# Nanobody substitutions against a Staphylococcus DUF1798 protein

The target is a DUF1798 domain-containing protein from Staphylococcus.

Target sequence: MPNSLLDLNEQIFHRFNLAKEGRVFDFHDEIEPFVHHVDEMMLYLHDKQSQICALPYFNDHKLQQLIKLIEEVSVECHYLSTSKKLFLEKMKVIHHDLTYIQQKGGLPHV

Starting nanobody, numbered sequentially along the chain: DVQLQESGGGLVQAGGSLRLSCAASGSVDNLFSMGWWRQAPGKEREFVARIVLNDITELADSVKGRFTISIDSAENTLALQMNRLKPEDTAVYYCFASNGRDYWGQGTQVTVSS

Every structure and binding outcome here is a computer prediction, not a measurement.

## p.Leu53Val/p.Asn99Leu

The nanobody's Leu53, in CDR2, rests against target Phe13, Met91 and Lys92, while Asn99 in CDR3 makes a backbone hydrogen bond with target His14. With both replaced, predicted binding is far weaker than for the starting design, and no reliable pose emerges. Valine may be too short for that greasy patch, though either substitution could be responsible.

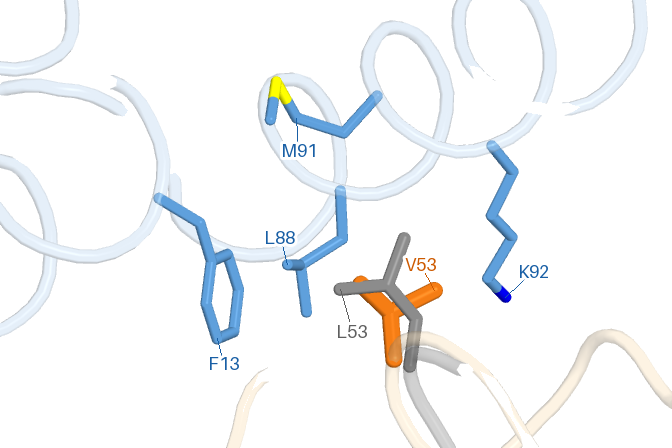
Position 53 in p.Leu53Val beside target Phe13, Leu88, Met91 and Lys92, with the old side chain gray, the new one orange and target residues blue. These views use one predicted model apiece and draw its polar contacts as dashes; the description keeps to bonds found in a majority of the models.

## p.Val52Ile/p.Leu53Arg

Val52 leans on target His95, next to Leu53 and its mostly nonpolar patch. This mutant is far inferior by the score and cannot be placed with confidence. Arginine would bring positive charge near target Lys92, a plausible problem, although the bulkier isoleucine may contribute.

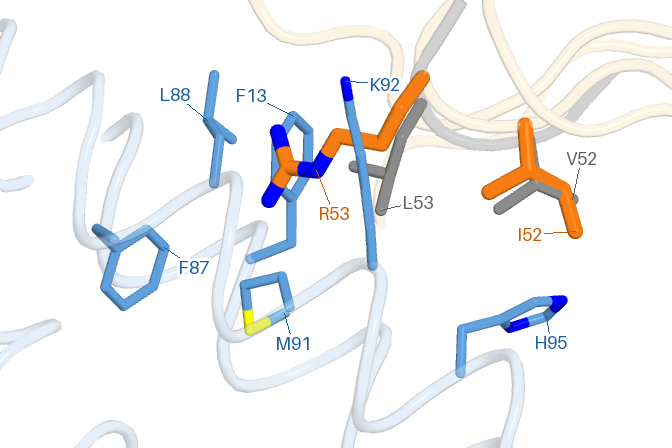
p.Val52Ile/p.Leu53Arg overlaid on the starting pose, near target Phe13, Met91, Lys92 and His95.

## p.Phe32His/p.Glu58Ser

Phe32 in CDR1 lies against target Glu10 and Phe13, and Glu58 in CDR2 hydrogen-bonds to target His95. Predicted binding weakens sharply, leaving the pose uncertain. Histidine is more polar than phenylalanine and serine is shorter than glutamate, so both contacts could suffer.

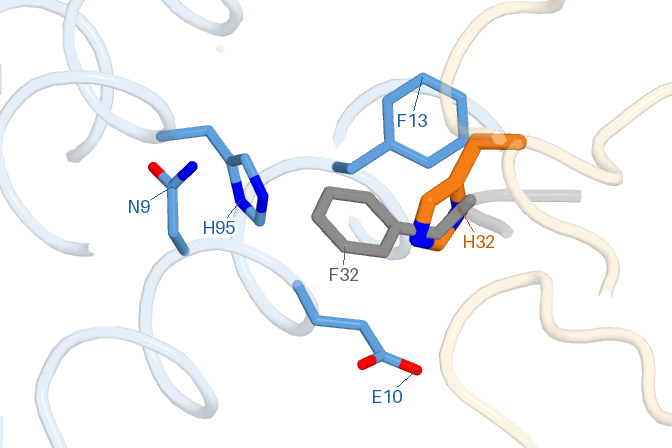
p.Phe32His overlaid on the starting pose, with target Asn9, Glu10, Phe13 and His95.

## p.Leu53Gln/p.Gly100Ala

This pair alters Leu53, on the target's Phe13 and Met91 patch, and Gly100 in CDR3, which has a backbone hydrogen bond with target Glu10. The mutant is much inferior by the score, with no dependable pose. Three different replacements for Leu53 have now fared badly, suggesting that its shape and hydrophobicity matter, although each came with a second substitution.

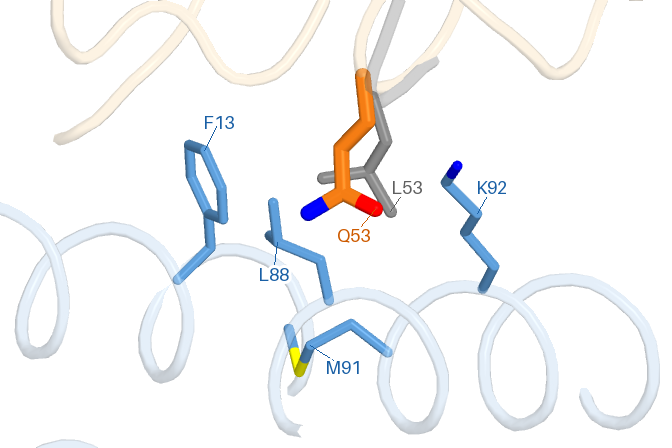
p.Leu53Gln overlaid on the starting pose, among target Phe13, Leu88, Met91 and Lys92.

## p.Gly100Asp

Here Gly100, the backbone partner of target Glu10, changes alone. Predicted binding is about the same, so the starting design remains the current lead. Aspartate touches target His14 but loses the Glu10 bond, and the two effects may cancel.

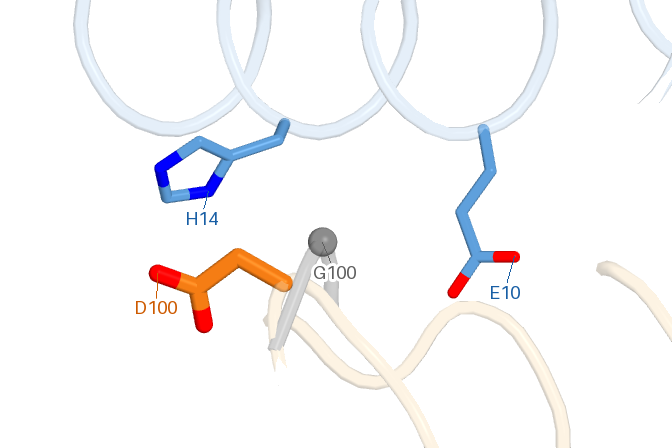
p.Gly100Asp with target Glu10 and His14.

## p.Val28Ile

Val28 sits in CDR1 and has no lasting contact with the target. Predicted binding is stronger with isoleucine, and this mutant becomes the current lead. Ile28 also stays clear of the target, so contacts do not explain the gain.

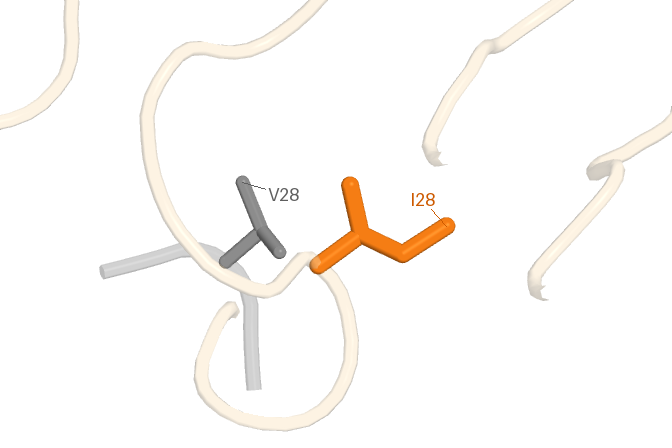
p.Val28Ile, with no target residue close enough to draw.

## p.Asn99Asp

In the current lead, Asn99 only grazes target Glu10, Phe13, His14 and Asn17. The score is essentially unchanged, and asparagine stays. Asp99 forms a backbone hydrogen bond with target His14, and neighboring Gly100 gains one with target Gln11. Extra hydrogen bonds in a model evidently need not add up to an advantage.

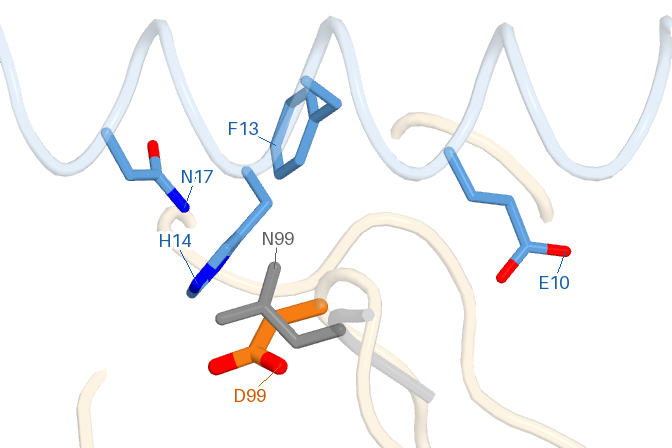
p.Asn99Asp beside target Glu10, Phe13, His14 and Asn17.

## p.Asn30Arg/p.Gly100Ala

Asn30 in CDR1 and Gly100 make backbone hydrogen bonds with target Asn17 and Glu10, respectively. The double mutant is superior by the score and takes over as the current lead.

Both bonds survive. Arg30 adds a salt bridge to target Glu21, Ala100 settles against target His14, and Phe32 now reaches target Asn9. A long, positive side chain suits an exposed glutamate, and a methyl group offers a small nonpolar contact, but the credit cannot be divided. Alanine's acceptance here also points toward Gln53 as the trouble in the earlier pair.

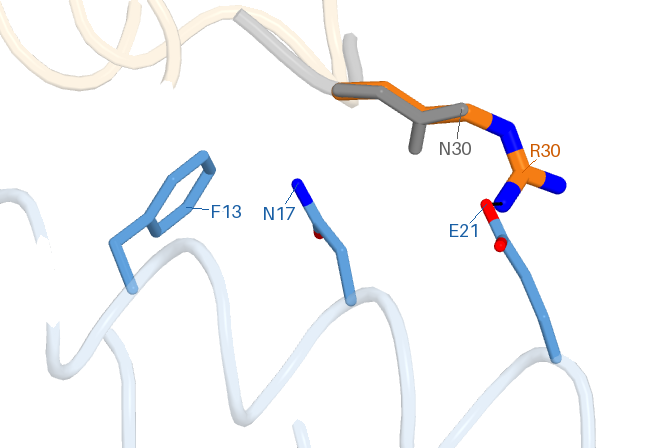
p.Asn30Arg with target Phe13, Asn17 and Glu21.

## p.Phe32Asn/p.Ala100Asn

Phe32 covers target Asn9, Glu10 and Phe13, while Ala100 bonds to target Glu10 through the backbone and touches His14. With asparagine at both, predicted binding is far weaker and the pose is unresolved. Losing the phenyl ring seems the likelier cause, since position 100 earlier tolerated the similarly sized aspartate.

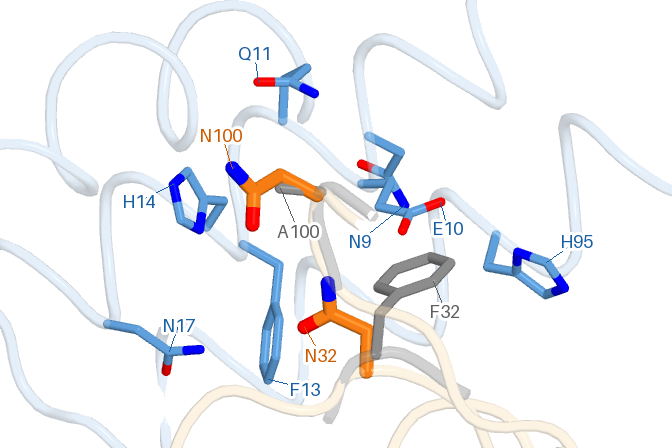
p.Phe32Asn/p.Ala100Asn overlaid on the lead's pose, near target Asn9, Glu10, Phe13 and His14.

## p.Asp55Glu/p.Ser98Gly

Asp55 in CDR2 forms a salt bridge with target Lys92, and Ser98 in CDR3 hydrogen-bonds to target Glu10. The result is inferior by the score. Glu55 preserves the bridge, but Gly98 hardly reaches Glu10, and the nanobody's Asp102 now lies near that like charge. The missing serine hydroxyl is the more probable cost.

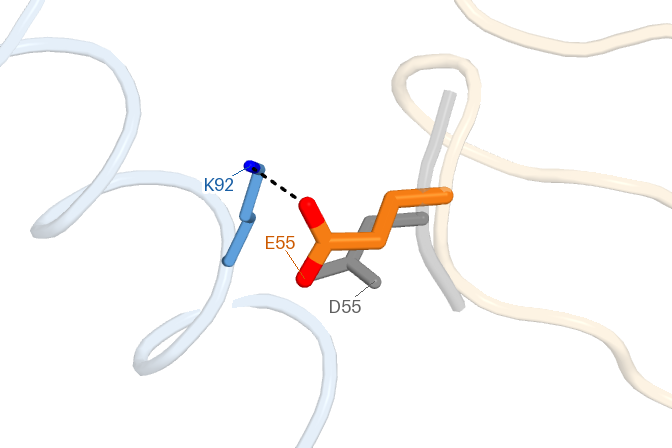
p.Asp55Glu with target Lys92.

## p.Asp55Arg/p.Asn99Glu

Asp55 pairs with target Lys92. In the current lead, Asn99 rests on target Phe13 and has a backbone hydrogen bond with Glu10. Predicted binding falls a long way, and no trustworthy pose remains. Either substitution could introduce repulsion, Arg55 with target Lys92 or Glu99 with target Glu10, though aspartate was tolerated at 99.

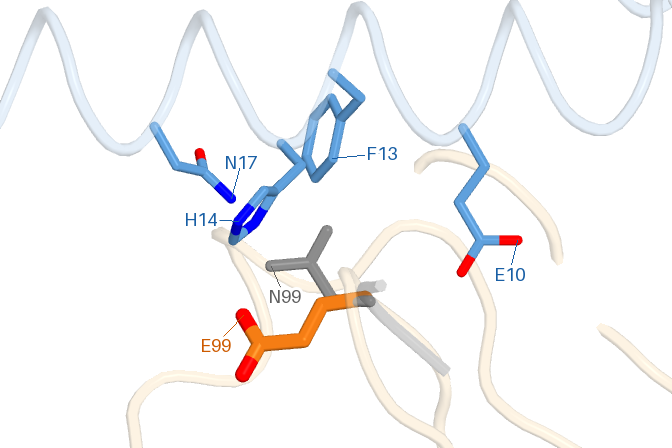
p.Asn99Glu overlaid on the lead's pose, beside target Glu10, Phe13, His14 and Asn17.

## p.Leu31Phe

Leu31 in CDR1 just brushes target Phe13. Phenylalanine leaves predicted binding about level, and leucine is kept. The ring makes equally little contact, suggesting that this position lies at the margin of the interface.

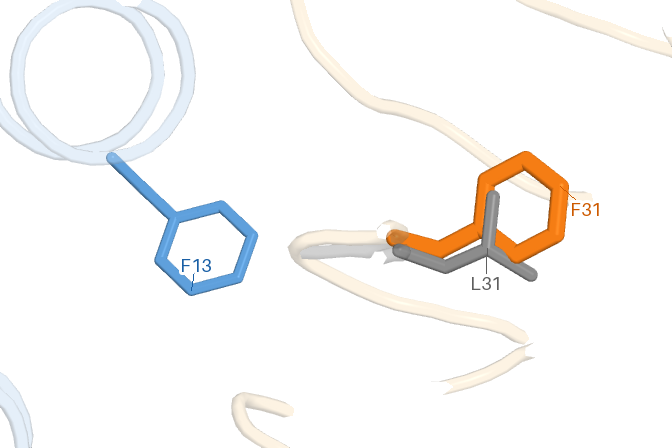
p.Leu31Phe near target Phe13.

## p.Phe32Tyr/p.Asp55Glu

Phe32 sits on target Asn9, Glu10 and Phe13, and Asp55 bridges to target Lys92. This mutant is comparable by the score and is not carried forward. Tyr32 retains the ring's contacts, touches target His95 and hydrogen-bonds to both Asn9 and His95, while Glu55 keeps the bridge. Preserving the ring and the charge seems sufficient, and the new bonds may only repay the cost of taking a hydroxyl out of water.

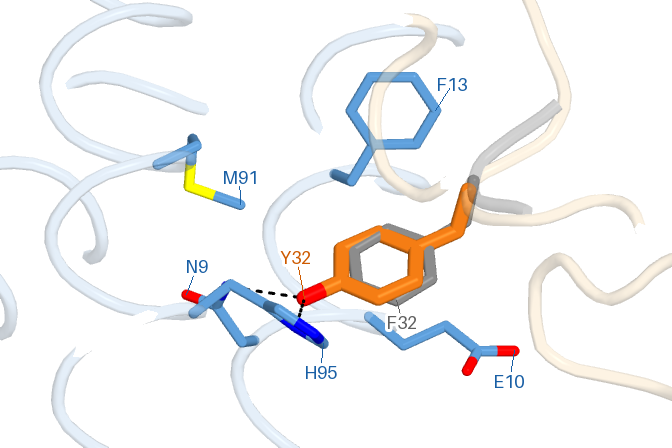
p.Phe32Tyr among target Asn9, Glu10, Phe13, Met91 and His95.

## p.Ser33Tyr/p.Met34Ile

Neither Ser33 nor Met34, both in CDR1, makes sustained contact with the target. Together the substitutions give stronger predicted binding and become part of the current lead.

Tyr33 reaches target Glu10 and His95, while Ile34 stays out of contact. Meanwhile, Ile56 loses its contact with target His95, and Asn99 its backbone bond with target Glu10. The large ring plausibly fills space that serine left empty, though an internal effect of Ile34 cannot be excluded.

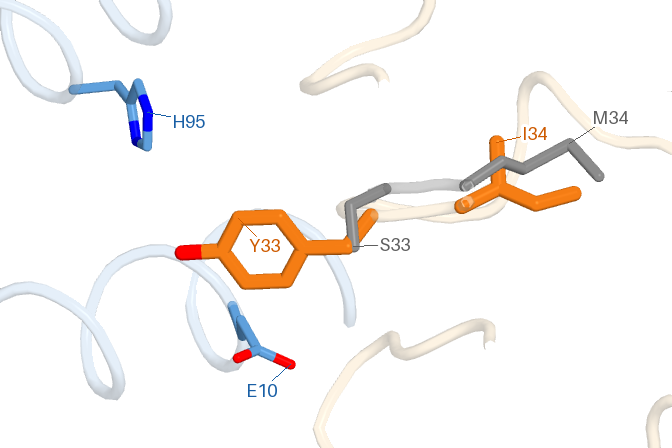
p.Ser33Tyr/p.Met34Ile with target Glu10 and His95.

## p.Arg30Phe/p.Asn99Phe

Arg30 engages target Asn17 and forms the salt bridge with Glu21, while Asn99 now lies against target Phe13 and His14. By the score, this pair is far inferior. Phe30 holds on to Asn17 but cannot pair with Glu21, and Phe99 retains only His14. Hydrophobic rings seem a poor trade in this largely polar region, though their separate costs are unknown.

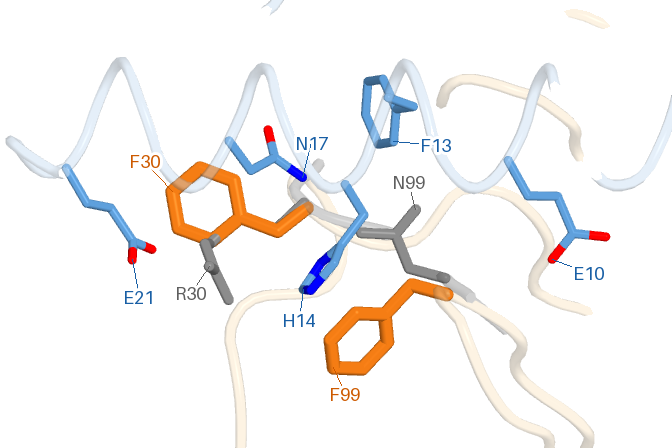
p.Arg30Phe/p.Asn99Phe beside target Glu10, Phe13, His14, Asn17 and Glu21.

## p.Ile56Gln

Ile56 in CDR2 rests against target Lys92. Glutamine makes predicted binding weaker, so isoleucine stays. Gln56 leaves Lys92 and only skims target His95. Elsewhere, Phe32 gains contact with His95 and Ala100 loses target His14. Lysine has a long hydrocarbon stem, which probably suits isoleucine better than a polar amide.

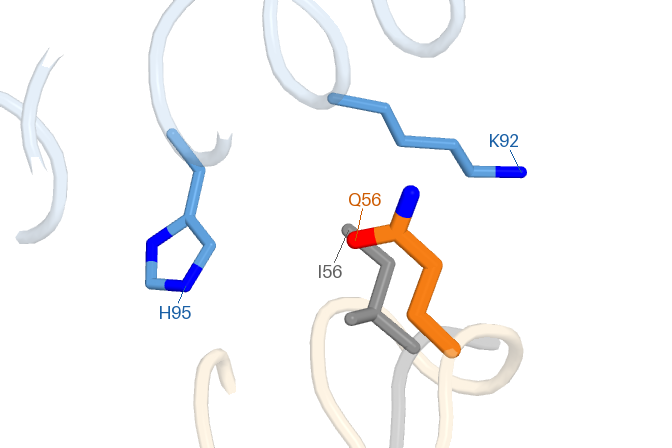
p.Ile56Gln with target Lys92 and His95.

## The final design

The best design overall carries p.Val28Ile/p.Asn30Arg/p.Ser33Tyr/p.Met34Ile/p.Gly100Ala. Its predicted binding is far stronger than the starting nanobody's, and its interface is modelled with confidence.

Final sequence: DVQLQESGGGLVQAGGSLRLSCAASGSIDRLFYIGWWRQAPGKEREFVARIVLNDITELADSVKGRFTISIDSAENTLALQMNRLKPEDTAVYYCFASNARDYWGQGTQVTVSS

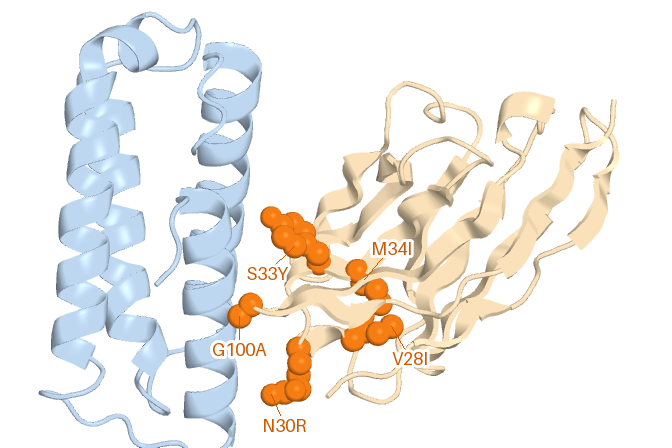
The whole final complex, with the target pale blue, the nanobody pale orange and the side chains that differ from the start as orange spheres.

## What this target wants from a binder

The predictions favor nonpolar cover at the center of this helical site. That means leucine at nanobody position 53 against target Phe13, Met91 and Lys92, phenylalanine or tyrosine at 32, and isoleucine at 56 along target Lys92. Tyr33 and Val52 both meet target His95.

Around that center, they favor matched polar partners: arginine at 30 for target Glu21, an acid at 55 for target Lys92, and serine at 98 for target Glu10. Glu58 supplies a hydrogen bond to target His95, and the modestly sized Asn99 and Ala100 fit against target His14. Isoleucines at 28 and 34 accompany gains without steady target contact.

The models argue against shorter or polar residues at 53, histidine or asparagine at 32, glutamine at 56, positive charge at 55, glycine at 98, and phenylalanines at 30 and 99. Only the warning at 56 rests on a single substitution, so the others are inferences from pairs.